Scientist: The target is a carrier domain-containing protein from an unclassified Streptomyces, possibly just one domain of it. The binder is a 90-residue minibinder.

Target sequence: MSVSKQAFTDERAPYDEFMKELWAEVLGVEIDYDRGFLDNGGDSFRAVQIVNRVFEETGKEIDYLDVLEAQSPGALSRLLASAPSGR

Starting design: SSEKERLAKRIASRLLQRIFIIGEKYGKNFTNKEAIEIYEILVRYGGELSEEDIEKIEERVEEVLKTGSPEELLENLEKIIKEVLEESKQ

Backbone model:
């Protein structure tokens, strides 16, 4: 039962919870979901970790620059939803 | 926009991560601007690099960063990549 609670999942945003958890894990801080990656303490090193973890976990490829410029976890989640599979 | 472009970006991201690890080993930290510039260089060649090429690039990067700066790596990275690729043609 460690999976997310499905009754409250917005099907239009399938990666929102994934991305919020990933940012929290990689950045090691409490995430302000209304602020961007850099504003939450991200940097280039952490951005490349996000890219590689996204590929490992989902098979999808997102651009390192899109992570750096992301204005919220939700924005990156929506970009991930539209991203093509790299596998 | 193509599978080739996506492959190049994937290889570039992984190699960038390795470069950061090498830099940390020798106390060399990259600014965000330097990291972006390095990434863009790696993307240009990423689709042409074999695993053996990548290992050789990492070795050359380590030689630079052992005594040099992130700026020196940025100045020499494209040359390093081209030399490794030229060796692969032989």
């Amino acid at each position: 039962m460690s999976v997310s609670k499905q009754a409250f999942t917005d099907e239009r945003a399938p990666y929102d919870e994934f991305m919020k958890e990933l940012w929290a894990e990689v950045l090691g801080v409490e995430i302000d979901y209304d602020r961007g990656f850099l504003d939450n303490g991200g940097d280039s090193f952490r951005a490349v970790q996000i890219v590689n973890r996204v590929f490992e976990e989902t098979g999808k490829e997102i651009d390192y620059l899109d992570v750096l410029e992301a204005q919220s976890p939700g924005a990156l989640s929506r970009l991930l939803a539209s991203a093509p599979s790299g596998r | 926009s193509s599978e080739k472009e996506r492959l190049a970006k994937r290889i570039a991201s992984r190699l960038l991560q390795r470069i950061f690890i090498i830099g940390e080993k020798y106390g060399k930290n990259f600014t965000n601007k330097e990291a972006i510039e390095i990434y863009e260089i790696l993307v240009r060649y990423g689709g042409e690099l074999s695993e053996e090429d990548i290992e050789k690039i990492e070795e050359r990067v380590e030689e630079v960063l052992k005594t040099g700066s992130p700026e020196e790596l940025l100045e020499n990275l494209e040359k390093i990549i081209k030399e490794v690729l030229e060796e692969s043609k032989q």

What is the site like?

Colleague: It is largely helical. The target offers hydrophobic Phe45, Val48, Val51, Phe55, Tyr64, Leu65 and Leu68, polar Ser44 and Asn52, and two loop acids, Glu61 and Asp63. The binder meets it with its first two helices. All structures and binding outcomes here are computed predictions, not measurements.

Scientist: What happens with the candidate L16M/Q17Y/F20Y/Y39D?

Colleague: It is predicted to bind far more weakly, and the model cannot place it reliably. The original side chains cover the target's Ser44, Phe45, Val48, Tyr64 and Leu65, and hydrogen-bond to its Asn52 and Asp63. Putting Asp39 near that acid may cause repulsion, but four simultaneous edits leave the cause open.

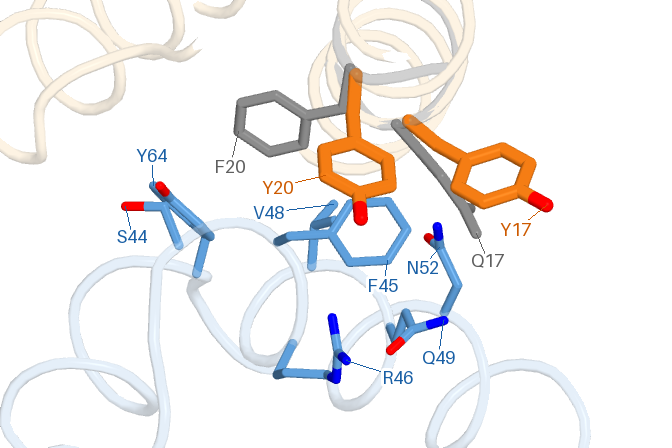
F20Y and Q17Y laid onto the earlier pose near target Phe45, Val48 and Asn52, with old side chains gray, new ones orange and target residues blue. Only one of the repeated predictions is pictured each time, with dashes for its possible hydrogen bonds; the text goes by what most predictions agree on, which may be fewer bonds.

Scientist: Back on the starting design, what about I21E/N32D/E34Q/E40K?

Colleague: These edits are predicted to be advantageous and carry forward. Only binder position 32, in helix 2, touches the target steadily, and Asp keeps both of Asn's hydrogen bonds to target Ser44, backbone included. A carboxylate may accept them better, though the unchanged contacts don't explain the gain.

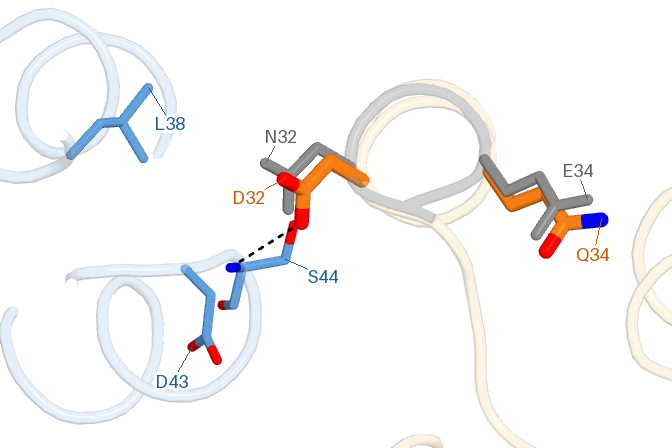
N32D and E34Q, with target Leu38, Asp43 and Ser44.

Scientist: And adding R14I/L49I?

Colleague: The pair is predicted to be helpful, giving a new best design so far. Binder position 14 only grazes target Asn52 before and after, and loop position 49 has no lasting contact, so the interface offers no clear reason.

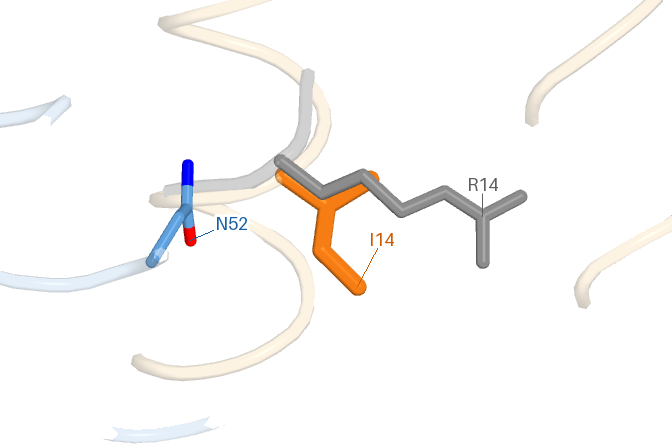
R14I beside target Asn52.

Scientist: How does F20L/I81A do?

Colleague: This candidate is predicted to bind more tightly, so both edits stay. In helix 1, Phe20 lay against target Ser44, Phe45 and Val48. Leu20 touches only Phe45, which the binder's Glu21 now also reaches. A smaller side chain may let the helix settle better, although I81A, off the interface in helix 4, could contribute.

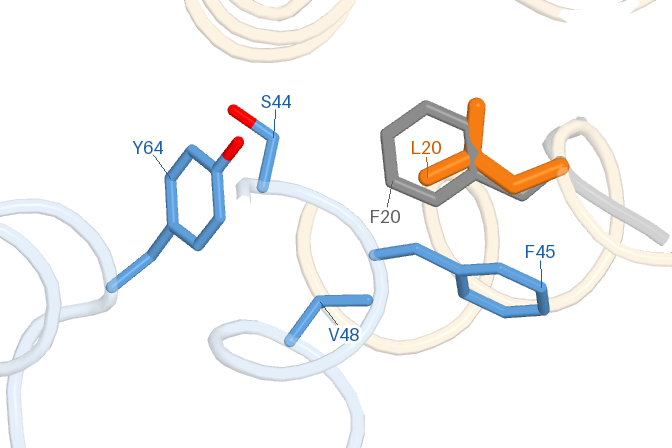
F20L among target Ser44, Phe45, Val48 and Tyr64.

Scientist: What comes of R6E/Y39R?

Colleague: It is predicted to be severely damaging, with no dependable pose. The binder's Arg6 formed a salt bridge with target Glu61, while its Tyr39 hydrogen-bonded to Asp63 and rested on Tyr64 and Leu65. Charge reversal could spoil the first contact, and losing the aromatic ring could spoil the others.

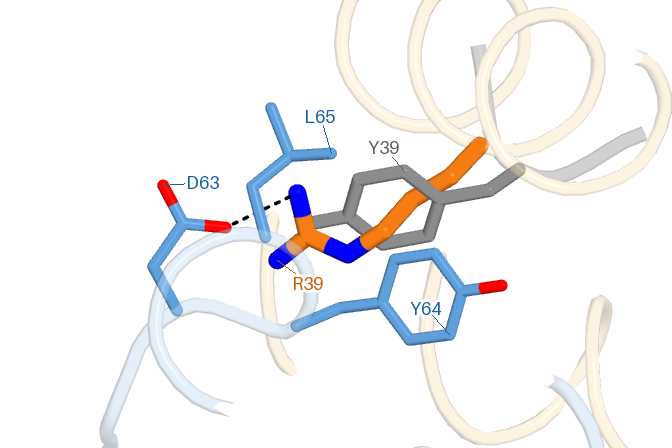
Y39R with target Asp63, Tyr64 and Leu65.

Scientist: What about R10Q/I14V?

Colleague: Binding is predicted to be much weaker. The binder's Gln10 still lies against target Phe55 and touches Glu61, but loses arginine's salt bridge to Glu61 and hydrogen bond to the Gly86 backbone. Position 14 remains marginal, so the missing charge is the likelier cause.

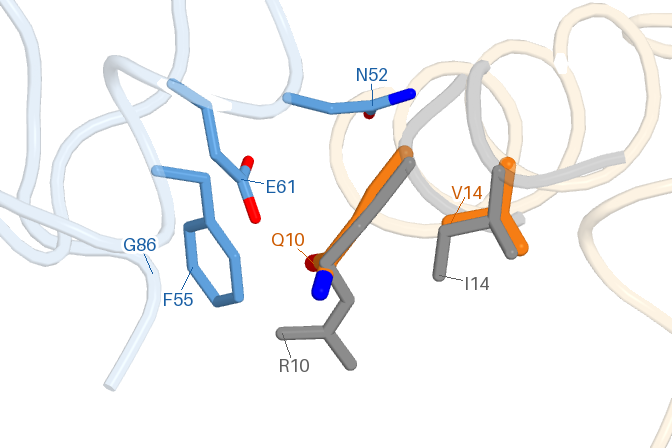
R10Q and I14V near target Asn52, Phe55, Glu61 and Gly86.

Scientist: And R6K/I36L?

Colleague: Though chemically conservative, these are predicted to be very harmful. The binder's Lys6 only brushes target Glu61 and Pro84, losing the salt bridge. In helix 2, Leu36 contacts target Tyr64 and Leu65, whereas Ile36 reached Leu65 and Leu68. Reach and branching may matter as well as charge and hydrophobicity.

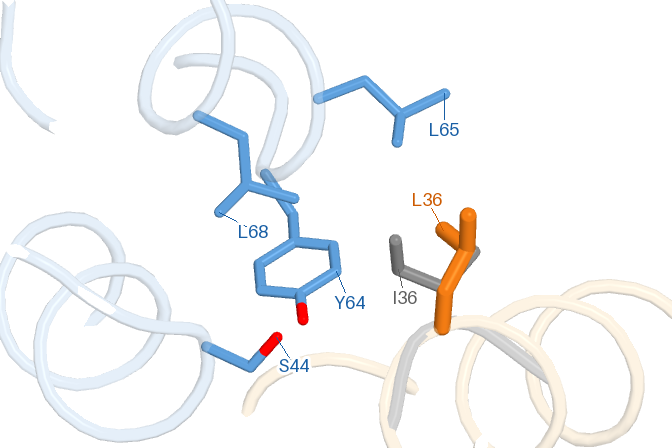
I36L with target Ser44, Tyr64, Leu65 and Leu68.

Scientist: How does Q17L/L20I compare with the best design so far?

Colleague: It is predicted to bind far more weakly. The binder's Leu17 sits against target Phe45, Val48 and Asn52 but cannot make glutamine's hydrogen bond to Asn52. Ile20 keeps its Phe45 contact, while binder Glu21 loses its own. A purely hydrophobic group beside the target's amide may be unfavorable, as may isoleucine's different shape.

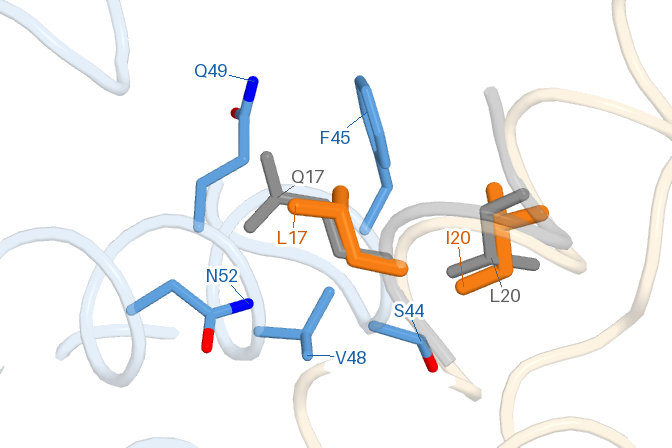
Q17L and L20I near target Phe45, Val48, Gln49 and Asn52.

Scientist: What does L16P/L20Q do?

Colleague: Heavy damage is predicted, and no convincing complex emerges. The binder's two leucines covered target Val48, Tyr64 and Phe45. Proline lacks the backbone NH a helix needs and probably distorts helix 1, while glutamine brings a polar group to an oily patch.

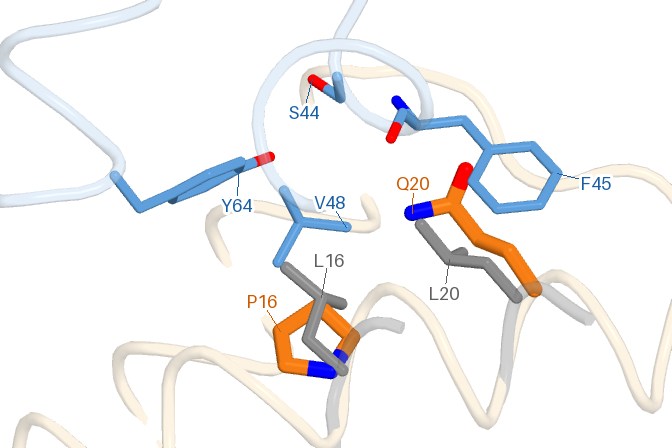
L20Q and L16P laid onto the earlier pose near target Phe45, Val48 and Tyr64.

Scientist: And Q17L/L20S?

Colleague: This candidate is predicted to be strongly damaging. The binder's Leu17 contacts only target Val48, and hydrogen bonds to Asn52 vanish at both binder positions 17 and 13. Ser20 still touches target Phe45, with binder Phe30 and Ala35 moving in as Glu21 drops away. Serine may be too small to replace leucine there.

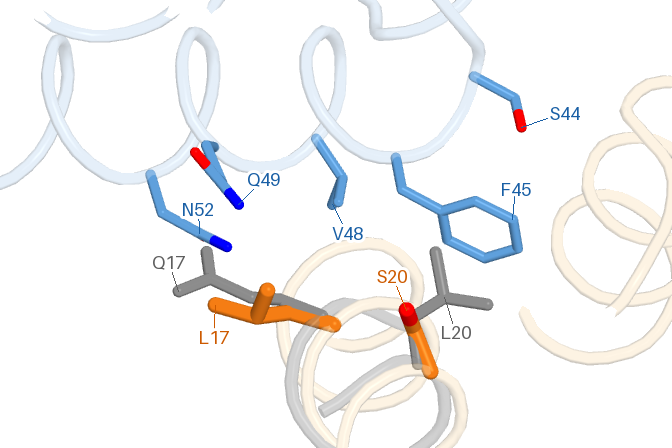
Q17L and L20S near target Phe45, Val48 and Asn52.

Scientist: What about E21L/E24M?

Colleague: It is predicted to be tolerated, scarcely changing anything, and is not kept. Binder position 21 stays against target Phe45, and Met24 contacts the ring that Glu24 only skimmed. Extra hydrophobic coverage here apparently adds little.

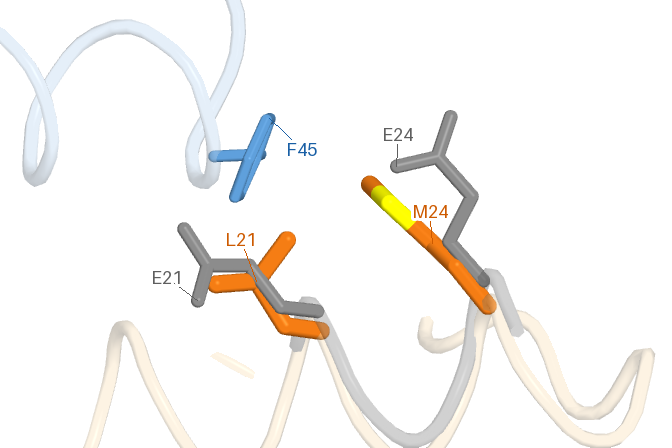
E21L and E24M beside target Phe45.

Scientist: How does K9R/S13L/E21A/D32A fare?

Colleague: It is predicted to do great harm. The binder's Leu13 gains contact with target Val48, Val51 and Tyr64 but loses the backbone hydrogen bond to Asn52. Arg9 gives up the salt bridge to target Asp63, Ala32 loses both hydrogen bonds to Ser44, and Ala21 hardly reaches Phe45. Those losses plausibly outweigh the new packing.

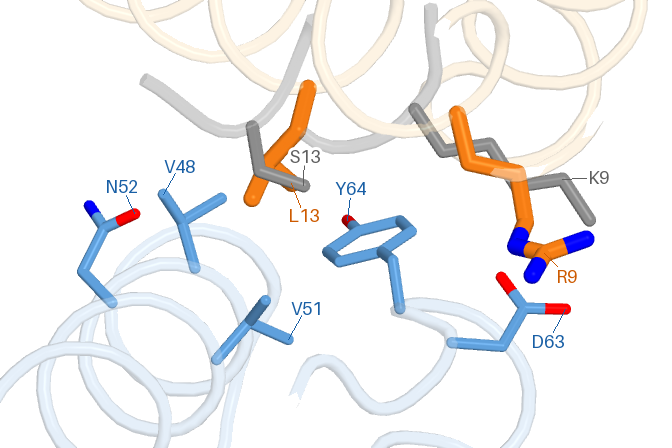
S13L and K9R with target Val48, Val51, Asn52, Asp63 and Tyr64.

Scientist: And K9H/E21L?

Colleague: Much weaker binding is predicted, and the pose becomes uncertain. Leu21 looked harmless alongside Met24, so suspicion falls on binder position 9. Histidine is shorter than lysine and mostly neutral, a poor substitute in the salt bridge with target Asp63.

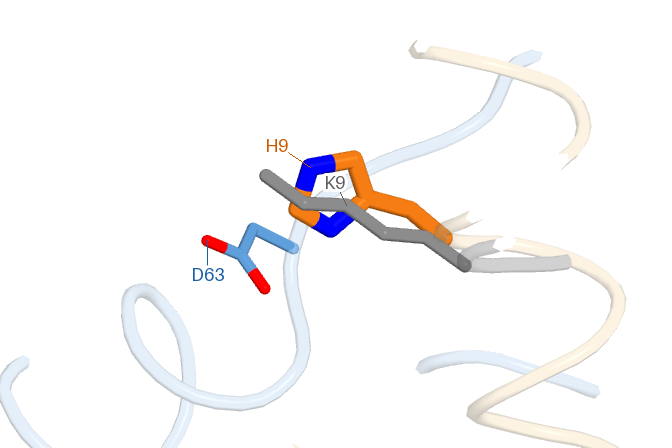
K9H beside target Asp63.

Scientist: What does S13H do alone?

Colleague: It is predicted to be advantageous and joins the best design so far. The binder's Ser13 offered only a backbone hydrogen bond to target Asn52. His13 keeps that, nestles against Val51, Glu61, Asp63 and Tyr64, and hydrogen-bonds to Glu61 and the Tyr64 backbone. A polar ring seems to both fill this space and satisfy its polar groups. Binder Arg10 also gains a hydrogen bond to Asn52, though Arg6 loses its salt bridge.

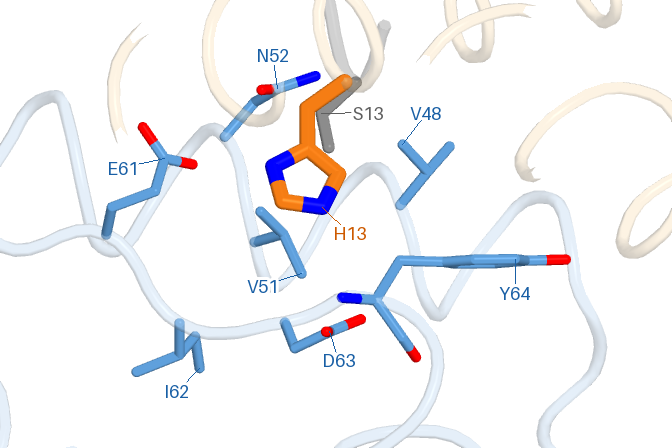
S13H among target Val51, Asn52, Glu61, Asp63 and Tyr64.

Scientist: What about H13S/Q17L/G47A/E48D?

Colleague: This is predicted to be highly damaging. The binder's Ser13 has only glancing contacts in place of histidine's network, and Leu17 again lacks the hydrogen bond to target Asn52. Binder positions 47 and 48 make no steady contact. Arg6 regains its salt bridge to target Glu61, apparently without compensating.

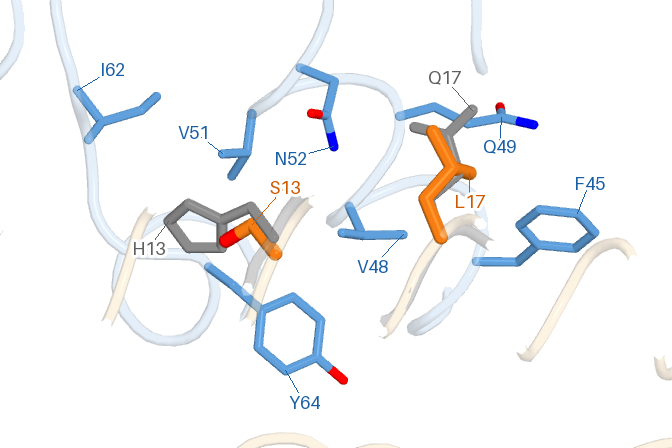
H13S and Q17L near target Phe45, Val48, Val51, Asn52 and Tyr64.

Scientist: And L16V alone?

Colleague: The candidate is predicted to bind far more weakly. The binder's Val16 still touches target Val48 and Tyr64, so the contact partners don't explain it. Valine is shorter and less suited to helices, and may fill the gap less snugly.

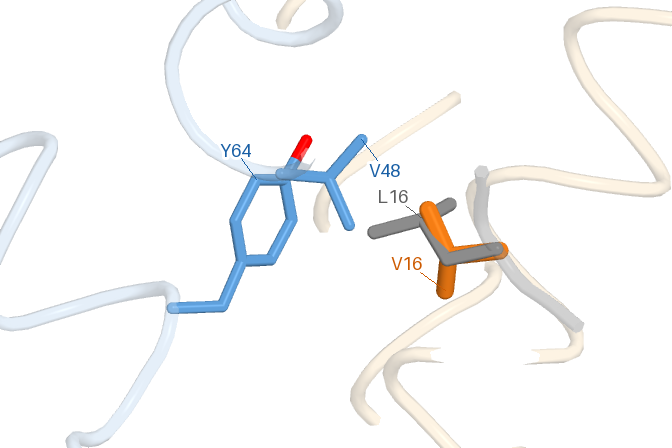
L16V with target Val48 and Tyr64.

Scientist: What happens with K9E/E21N?

Colleague: The pair is predicted to be very harmful. The binder's Glu9 loses the salt bridge to target Asp63 and merely grazes Glu61, probably repelled by both acids. Its Asn21 also retains little contact with target Phe45.

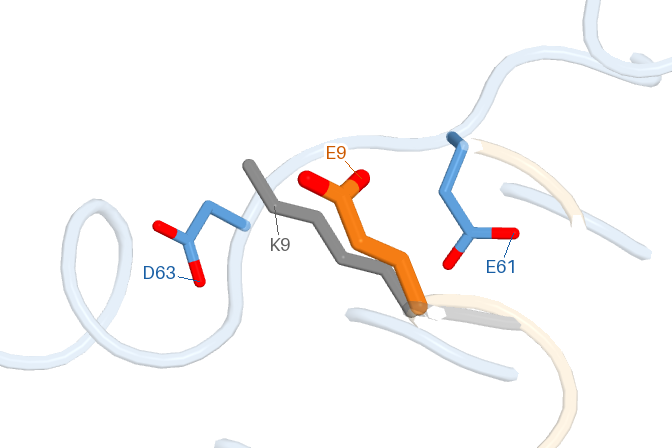
K9E near target Glu61 and Asp63.

Scientist: How about Q17H?

Colleague: It is predicted to be harmless, with no clear gain, so glutamine stays. The binder's His17 contacts target Phe45 and Val48, while hydrogen bonds to Asn52 disappear at binder positions 17 and 13. Those bonds therefore look dispensable here. The leucine candidates may have suffered from lost polarity or from their accompanying edits.

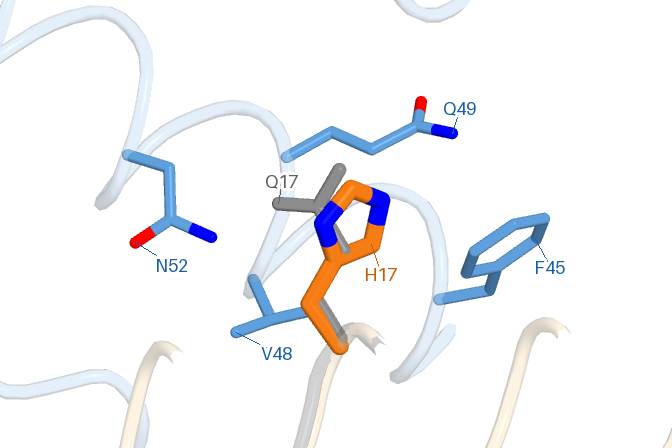
Q17H with target Phe45, Val48, Gln49 and Asn52.

Scientist: Which design comes out best overall?

Colleague: The one carrying S13H/R14I/F20L/I21E/N32D/E34Q/E40K/L49I/I81A. It is predicted to bind far more tightly than the start, with a confidently modelled interface.

Final design: SSEKERLAKRIAHILLQRILEIGEKYGKNFTDKQAIEIYKILVRYGGEISEEDIEKIEERVEEVLKTGSPEELLENLEKIAKEVLEESKQ

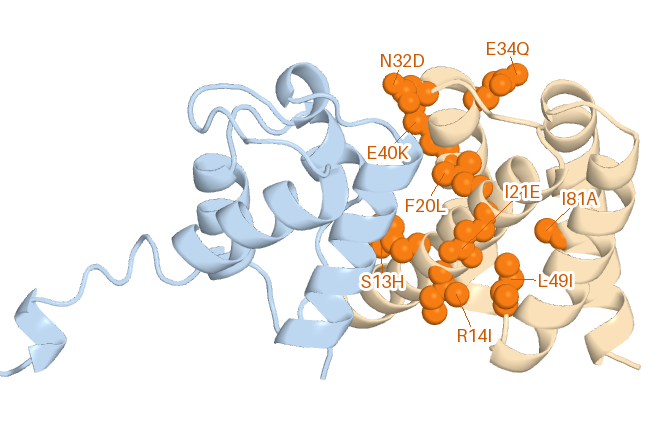
The final complex, with the target pale blue, the binder pale orange and side chains that differ from the start as orange spheres.

Scientist: So what does this target want from a binder?

Colleague: The predictions favor positive charge facing its acidic loop, with binder Lys9 paired to target Asp63 and Arg10 to Glu61, and Arg6 nearby. They favor His13 for packing and hydrogen bonding around target Glu61 and Tyr64, Leu16 against Val48 and Tyr64, and Leu20 beside Glu21 on Phe45. Binder position 17 accepts glutamine or histidine. From helix 2, they favor Asp32 bonding to target Ser44, Ile36 against Leu65 and Leu68, and Tyr39 spanning Asp63, Tyr64 and Leu65.

They disfavor acids facing the target's acidic loop, proline in helix 1, shortening Leu16 and trading polar contacts for hydrophobic bulk. The single edits at binder positions 13, 16 and 17 give the clearest evidence, while the other preferences are inferred from edits made together.